Minibinder design against an iron-sulfur flavoprotein

Target, an iron-sulfur flavoprotein from the human gut metagenome (possibly a single domain): MKILILFGSPKTNGSTAKLTGAFMKGIRKSDDVEIVHLFSLQPTPCNACGYCKAANGCSKKDLEKFMAKLEDADAVIVATPVYNLSFPAPMKALFDRFQRYYEAHFRRKIAQPITKHKKALLLVTAGDDEDDGYNIIEKAG

Starting binder, 73 residues: MEELETVKIGEDFFLEIPKSEENILGVDIDLNGYDPEKPEEIKIENPIFKMDEEVSQIIIKEFLKYFLKIPIN

This is the structural model for those sequences.
């Protein structure tokens, strides 16, 4: 199984990282796993240019390798903290770039803009990710 | 010492987390069978709801809004 993890936390040692680590311990060694750190990727937000209404893809080319990985994955794992009952800004920016698939299907009438079947897993933490709770809890103990 | 538990999420995934762990939401959504005209037919297998239920539903709804932009037929 090809597994793509979208890691949405700015901290690599917080609660989201711990939950992601717990997930990775449960996957098979035969699985192909890739982690994309969204605060490092820093997706350029969609600017509503309208390119994808008439042509395939996006006018912004910063995500072409990522979108190829997304299209090829069997499972997409969204591992992220929640800020104000919503996703962190880089995650939201990435999700807005999915407009290219919406326009392909609903406007340009492409039946399956992504042909590979997908599972989605949502792994969300709330509360302490910004407090570096792993280090605080382990040092306090 | 943390006491760990193994928790199944969806059909294929397992987490090993402390029993005292709080404020976690884990759901497995099979996008292959998702019909946006029939949202009640989404299969959620073995979820982890260690977060307030109302908050969890808001987050799941936000998640689905974005993945409805990826049509799966």
């Amino acid at each position: 199984m090809k597994i793509l993890i979208l890691f949405g936390s700015p901290k690599t040692n917080g609660s989201t990282a711990k939950l992601t680590g717990a997930f990775m311990k449960g996957i098979r060694k035969s699985d192909d796993v890739e982690i994309v750190h969204l605060f490092s990727l820093q997706p350029t937000p969609c600017n509503a240019c309208g390119y994808c209404k008439a042509a395939n893809g996006c006018s912004k080319k910063d995500l072409e390798k990522f979108m190829a990985k997304l299209e090829d994955a069997d499972a997409v794992i969204v591992a992220t903290p929640v800020y104000n009952l919503s996703f962190p800004a880089p995650m939201k920016a990435l999700f807005d770039r999915f407009q290219r698939y919406y326009e392909a299907h609903f406007r340009r009438k492409i039946a399956q803009p992504i042909t590979k079947h997908k599972k989605a897993l949502l792994l969300v933490t709330a509360g302490d990710d910004e407090d570096d709770g792993y280090n605080i809890i382990e040092k306090a103990g | 010492m943390e006491e760990l538990e193994t928790v199944k999420i969806g059909e294929d995934f397992f987490l090993e987390i402390p029993k005292s762990e709080e404020n976690i939401l884990g759901v497995d959504i099979d996008l292959n069978g998702y019909d946006p005209e029939k949202p009640e037919e989404i299969k959620i297998e073995n979820p982890i709801f260690k977060m307030d239920e109302e908050v969890s539903q808001i987050i799941i709804k936000e998640f689905l809004k974005y993945f409805l932009k990826i049509p799966i037929n």

In the starting model, the binder's third strand paired with the target strand running from Ala120 to Ala126. The binder's helix lay against a largely hydrophobic surface that included target Val78, Leu85, Phe87, Phe95 and Phe98, and its tail reached target Tyr101 and His105. All structures and binding effects here are computed estimates that would need experimental confirmation. Each variant was made by mutating the baseline, the best design up to that point.

Variant 1. Following Pro71Asn, predicted binding was enhanced. The proline, in the binder's tail, had rested against target Tyr101, His105 and Pro113, whereas asparagine only grazed target His117 and Lys118. Elsewhere, binder Met51 picked up target Val82 and binder Ile59 picked up target Leu85. The local contacts did not explain the gain, though a more flexible tail may have let the binder settle differently. This variant became the baseline.

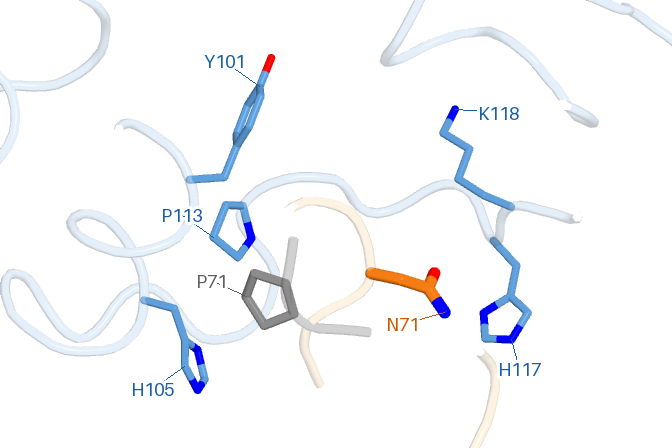
Pro71Asn near target Tyr101, His105, Pro113, His117 and Lys118, with the old side chain gray, the new one orange and target residues blue. Each close-up shows one of several predicted models, with close polar atoms joined by dashes; a bond that most other predictions lack is treated as absent in the text.

Variant 2. The Phe67Leu/Ile70Glu variant was predicted to be a far worse binder than the baseline. Phe67, in the binder's helix, had packed against target Val76, Val78, Phe95 and Phe98, and binder Ile70 against target Leu70, Phe98, Tyr101 and Ile114. The variant could not be placed reliably on the target. Shrinking one hydrophobic side chain while charging its neighbor may have undermined this patch, but neither mutation could be blamed individually.

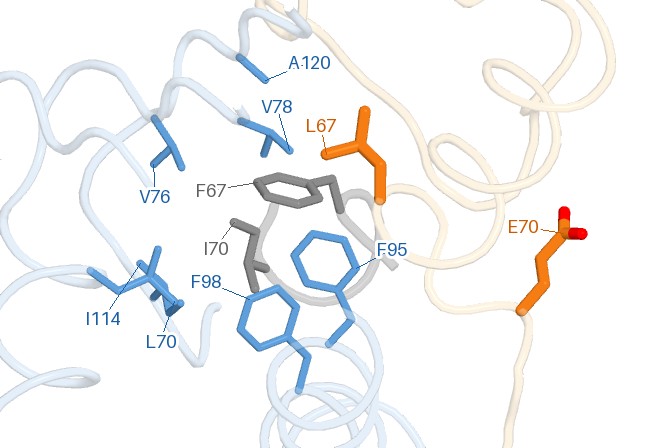
Phe67Leu/Ile70Glu laid onto the earlier pose, with target Leu70, Val76, Val78, Phe95, Phe98 and Ile114.

Variant 3. With Met51Tyr in place, the binder was predicted to underperform the baseline. The methionine, on a binder loop, had fitted against target Val82, Val124, Thr125 and Ala126. Tyrosine kept only Ala126 and reached target Ile136, while the binder's helix lost contacts with target Leu85, Ser86 and Phe87. A rigid ring probably could not follow this surface as the flexible methionine had.

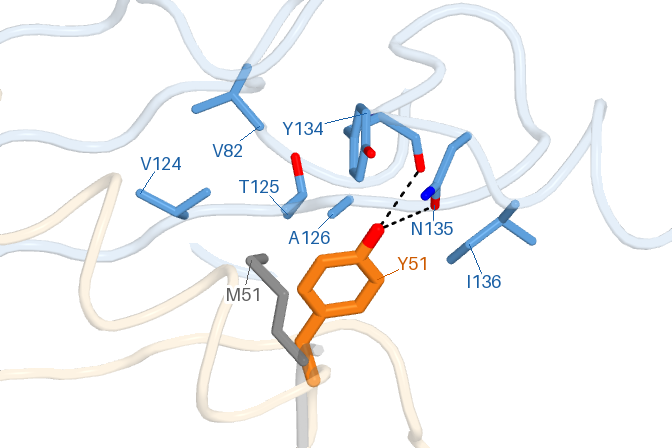
Met51Tyr with target Val82, Val124, Thr125, Ala126 and Ile136.

Variant 4. Set against the baseline, the Phe67Tyr variant was computed to bind about the same. The ring left the hydrophobic patch around target Phe95 and Phe98, lay against target Lys118 and Ala120, and hydrogen-bonded to the Lys118 backbone. Binder Phe63 gained contact with target Phe95, so the new interactions may have offset the lost ones. The baseline kept phenylalanine.

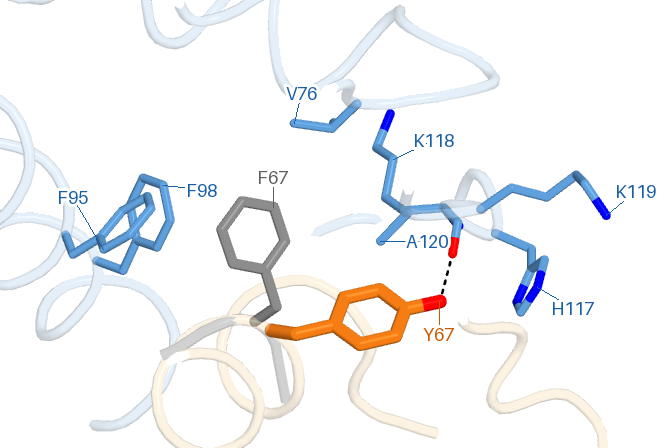
Phe67Tyr with target Phe95, Phe98, Lys118 and Ala120.

Variant 5. The predicted effect of Lys69Ser/Ile70Val was that binding became neither stronger nor weaker. At the end of the binder's helix, serine gave up the lysine's hydrogen bond to target Gln99 but lay against target Tyr101 and Tyr102. Valine retained the isoleucine's contacts with target Phe98 and Ile114. Enough packing apparently survived with the smaller pair, which was not carried forward.

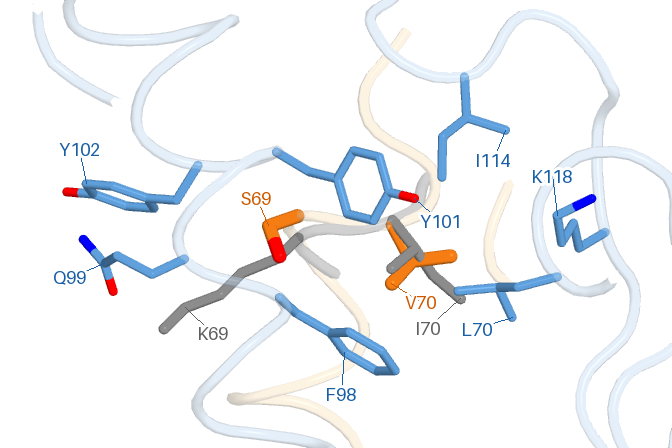
Lys69Ser/Ile70Val with target Phe98, Gln99, Tyr101, Tyr102 and Ile114.

Variant 6. The binder was altered by Asp12Glu/Ile29Glu, and its predicted grip on the target loosened. Glu12, on a binder loop, preserved the salt bridge to target Lys119. Glu29, in the pairing strand, lost the backbone hydrogen bond that isoleucine had made with target Ala120. Disturbed strand pairing was a plausible cause, although the mutations were not tested separately.

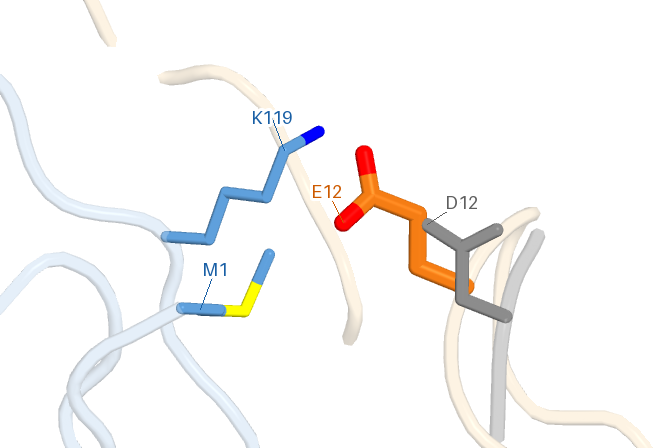
Asp12Glu with target Met1 and Lys119.

Variant 7. Following Ile29Thr/Phe63Leu, predicted binding was reduced. Threonine, branched like isoleucine but polar, kept the backbone bond to target Ala120. In the binder's helix, Leu63 retained the phenylalanine's contacts with target Val78, Phe87 and Leu122, and exchanged Ala120 for Phe95. Both mutations removed hydrophobic bulk, and either could have accounted for the loss.

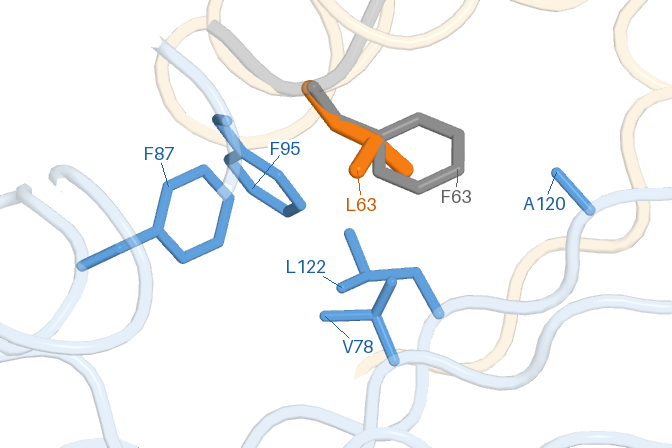
Phe63Leu with target Val78, Phe87, Phe95, Ala120 and Leu122.

Variant 8. The Phe14Thr/Ile70Glu variant was predicted to be about as good a binder as the baseline. Position 14, in the binder's second strand, only brushed target Phe23 and Gly26 with either side chain. Glu70 made no stable contact, giving up the isoleucine's packing around target Phe98 and Tyr101. That packing thus seemed dispensable here, suggesting that variant 2 had suffered from Phe67Leu or from the combination. The baseline was unchanged.

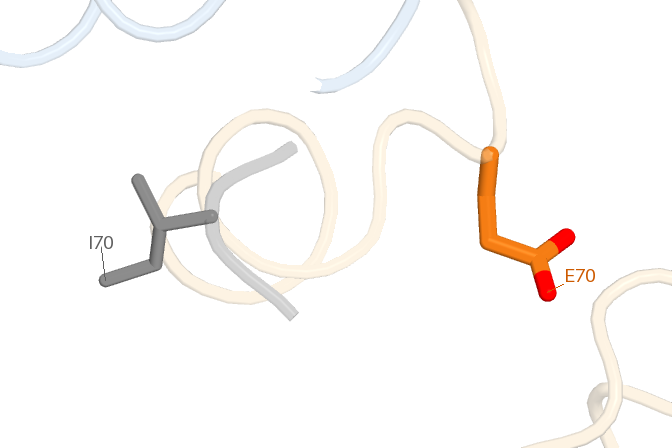
Ile70Glu, with the old binder laid onto the new pose and no target residue close enough to draw.

Variant 9. With Phe14Glu/Lys69Gln in place, the binder was expected to roughly match the baseline. Binder position 14 stayed at the fringe of the interface, where a charge was apparently tolerated. Gln69 lost the hydrogen bond to target Gln99 but still lay against target Phe98 and Tyr102, again suggesting that this baseline could do without the bond. Neither mutation was kept.

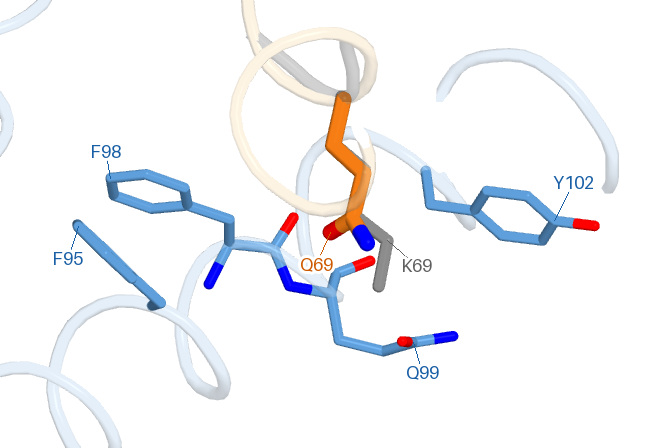
Lys69Gln with target Phe95, Phe98, Gln99 and Tyr102.

Variant 10. Compared with the baseline, the Met51Gln variant was computed to bind more weakly. Glutamine is close to methionine in length, yet it found no lasting contact where methionine had touched target Val82 and Val124 through Ala126. Binder Val55 also lost target Leu85. Together with the tyrosine result, this suggested a site suited to a side chain both flexible and nonpolar.

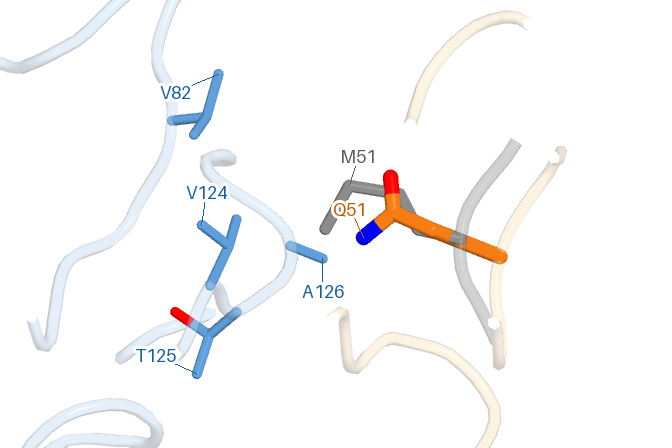
Met51Gln with target Val82, Val124, Thr125 and Ala126.

Variant 11. The predicted effect of Ile29Gln was weaker binding. The backbone hydrogen bond to target Ala120 survived, and new contacts between binder Glu37 and target Tyr102 brought no net benefit. Because this mutation stood alone, it showed that the side chain at binder position 29 mattered. Isoleucine, hydrophobic and branched close to the backbone, may have held the pairing strand in shape better than glutamine did.

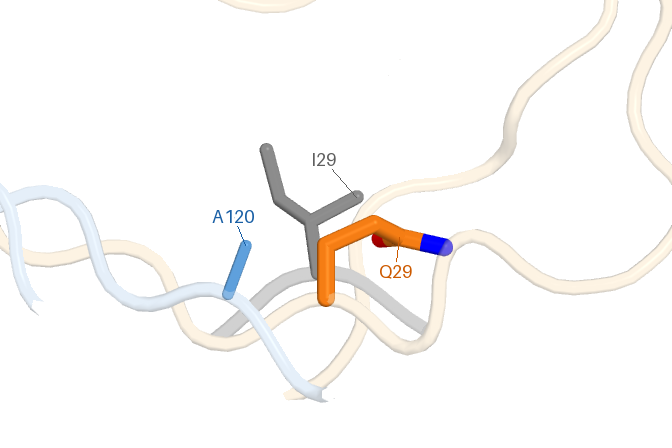
Ile29Gln with target Ala120.

Variant 12. The binder was altered by Asn32Asp/Ile72Leu, and its predicted grip tightened. Asp32, on the loop after the pairing strand, kept the hydrogen bond to target His117, and Leu72 packed against target His105 and Phe106 as isoleucine had. The binder's tail gained contacts with target Gln112 and Lys118. A negative charge might have suited this lysine-rich stretch of the target, but the credit could not be divided between the mutations. Both entered the baseline.

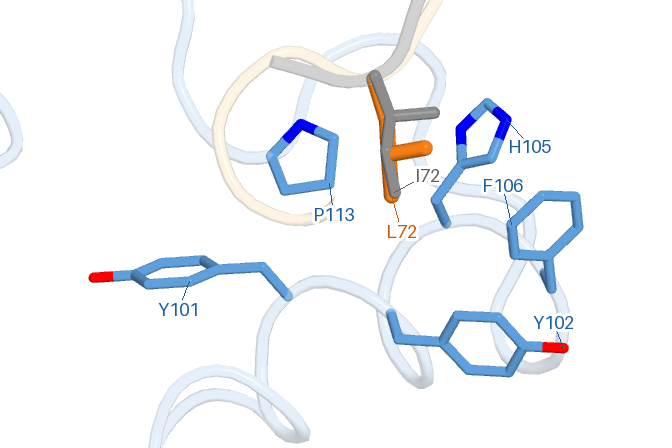
Ile72Leu with target Tyr101, Tyr102, His105, Phe106 and Pro113.

Variant 13. Following Glu62Gln, predicted binding was essentially unaltered. The glutamate, in the binder's helix, had leaned on target Phe87. Glutamine instead hydrogen-bonded to target Ser86 and the backbone of target Leu85. Such bonds often gain little because they replace bonds to water, which may explain the even trade. The baseline kept glutamate.

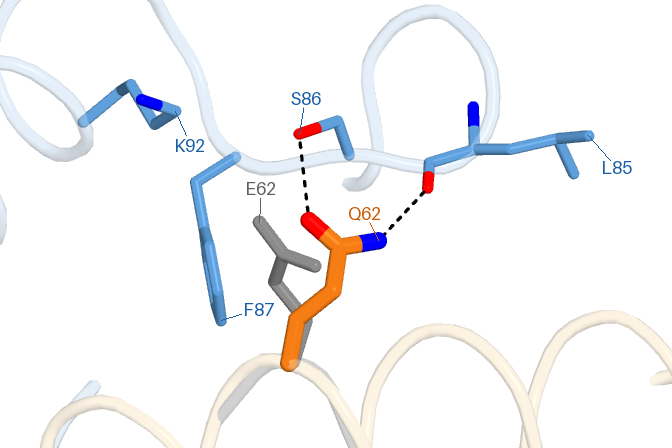
Glu62Gln with target Leu85, Ser86, Phe87 and Lys92.

Variant 14. The Asn71Pro variant was predicted to be a far better binder than the baseline. Asparagine had by now been touching target His117 and hydrogen-bonding to the backbone of target Lys118. Proline returned to target Tyr101, His105 and Pro113, while binder Asp12 and Phe13 gained packing against target Met1 and Ala75, respectively. This reversed variant 1, yet both steps were favorable, so the preference probably depended on the intervening Asn32Asp/Ile72Leu. A rigid proline against aromatic rings may have paid off only in that setting. This variant became the baseline.

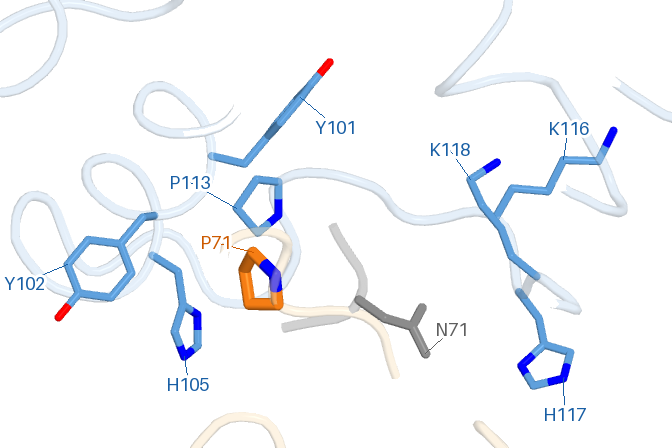
Asn71Pro with target Tyr101, His105, Pro113, His117 and Lys118.

Variant 15. With Ile29Leu in place, the binder was predicted to fall far short of the baseline. Leucine kept both the backbone bond and the packing with target Ala120, so the local contacts did not explain the drop. More distant contacts were lost, including binder Met51 with target Thr125 and binder Ile70 with target Tyr101. Hydrophobicity alone seemed insufficient, and the strand may have needed isoleucine's particular shape.

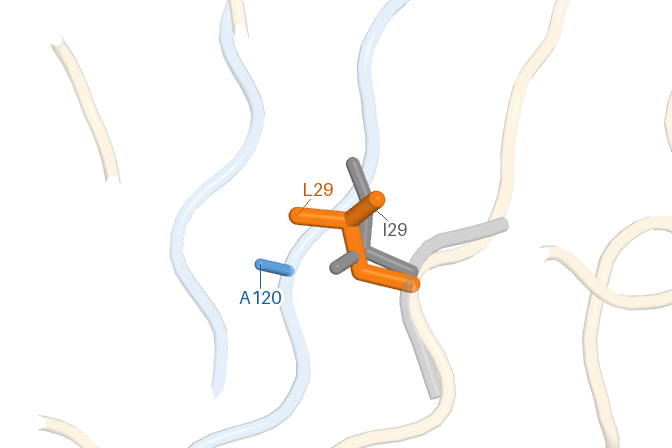
Ile29Leu with target Ala120.

Variant 16. Set against the baseline, the Phe14Leu variant was computed to bind about equally well. Like phenylalanine, leucine merely skimmed target Ala22, Phe23 and Gly26. This agreed with the threonine and glutamate variants in suggesting that binder position 14 contributed little. The mutation was not kept.

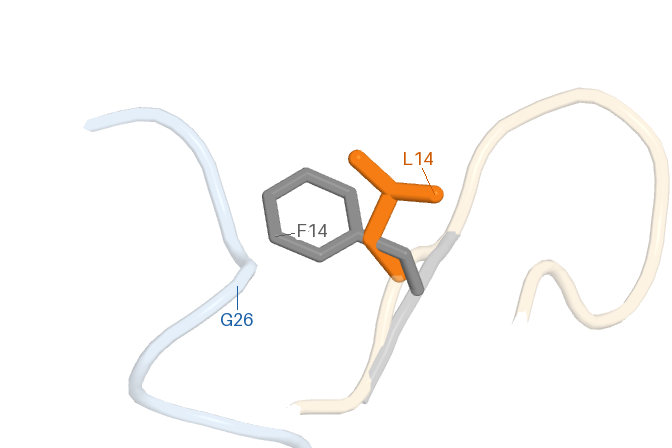
Phe14Leu with target Gly26.

Variant 17. The computed effect of Lys69Asn was much weaker binding. Asparagine lost the hydrogen bond to target Gln99 and scarcely reached target Tyr102 and Phe106. Binder Ile70 also lost target Ile114, and binder Leu72 lost target Lys118. Serine and glutamine had dropped the same bond without penalty, though in double mutants of an earlier baseline, and both had kept packing against Tyr102. The cost here may therefore have come from unseating the tail.

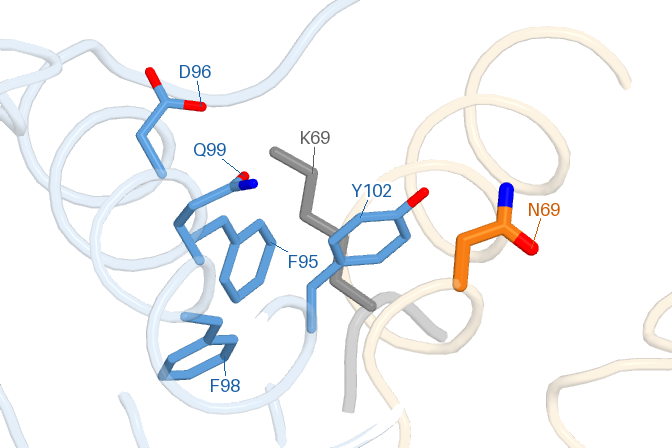
Lys69Asn with target Phe95, Phe98, Gln99 and Tyr102.

Variant 18. The binder was altered by Leu15Phe/Phe67Tyr, and its predicted grip loosened greatly. Phe15, in the binder's second strand, met the same target Leu19, Ala22 and Phe23 as leucine, but neighboring Phe13 lost target Ile3 and Ala75. Position 67 moved from target Ala120 to target Phe87, Met91, Lys92 and Phe95. Crowding by the larger residue 15 was plausible, but Phe67Tyr had been neutral only in an earlier baseline and could not be ruled out.

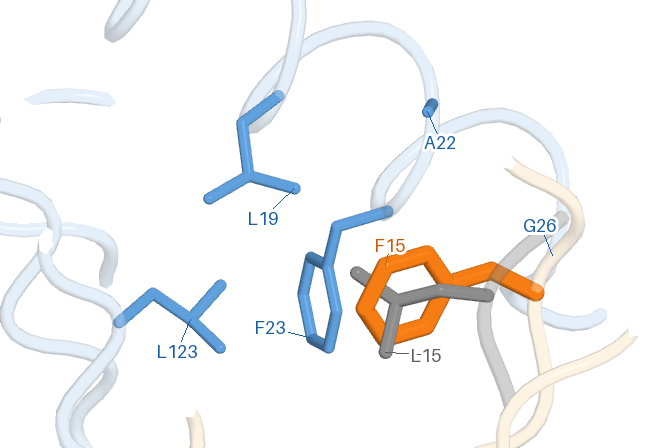
Leu15Phe with target Leu19, Ala22, Phe23 and Leu123.

Variant 19. Following Phe13Leu/Tyr66Trp, predicted binding was sharply reduced. Phe13, in the binder's second strand, had nestled among target Met1, Ile3, Phe23, Ala75 and Leu121. Leucine reached only Phe23, and adjacent binder Asp12 lost its salt bridge to target Lys119. In the helix, Trp66 kept the tyrosine's contacts with target Lys92 and Phe95. An underfilled pocket at position 13 was the likelier cause, though it was not tested alone.

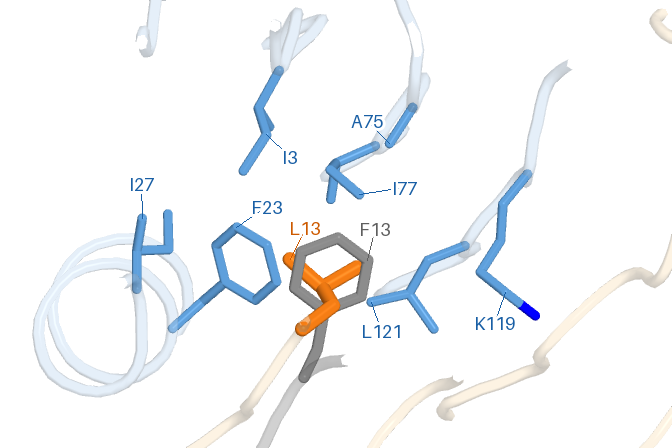
Phe13Leu with target Ile3, Phe23, Ala75, Lys119 and Leu121.

The best design overall was variant 14. It differed from the start only by Asn32Asp/Ile72Leu, was predicted to bind far better, and had a confidently modelled interface.

Final binder: MEELETVKIGEDFFLEIPKSEENILGVDIDLDGYDPEKPEEIKIENPIFKMDEEVSQIIIKEFLKYFLKIPLN

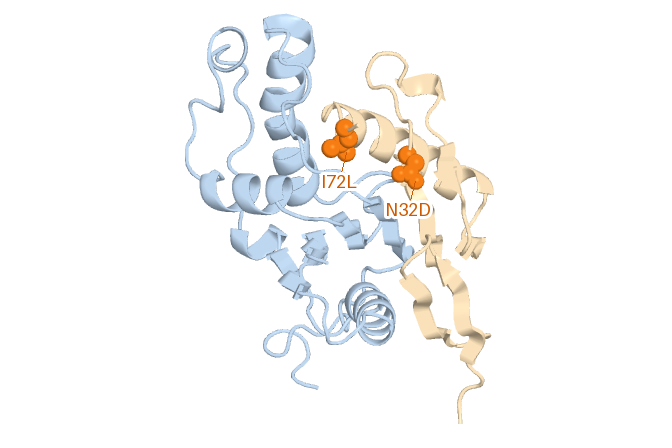
The final complex, with the target pale blue, the binder pale orange and side chains that differ from the start shown as orange spheres.

The predictions favored a binder that paired its third strand with target residues 120 to 126 and placed hydrophobic side chains on either side. The clearest preferences were isoleucine at binder position 29, opposite target Ala120, and a flexible, nonpolar methionine at 51, against target Val124 through Ala126. Evidence from double mutants also supported Phe13 in the pocket by target Ile3 and Leu121, Leu15 against target Phe23, and aromatic rings at 63 and 67 in the helix. Near the tail, the favored combination was Asp32 at target His117, Lys69 reaching target Gln99, Pro71 against target Tyr101 and His105, and Leu72.

Binder position 14 tolerated varied chemistry, as did 70 in an earlier baseline, and 62 accepted glutamine. The predictions argued against every replacement tried at 29 or 51, against asparagine at 69, and against changing 67 and 70 to leucine and glutamate together. They also suggested that a preference found in one baseline, as at position 71, should be rechecked once nearby residues have changed.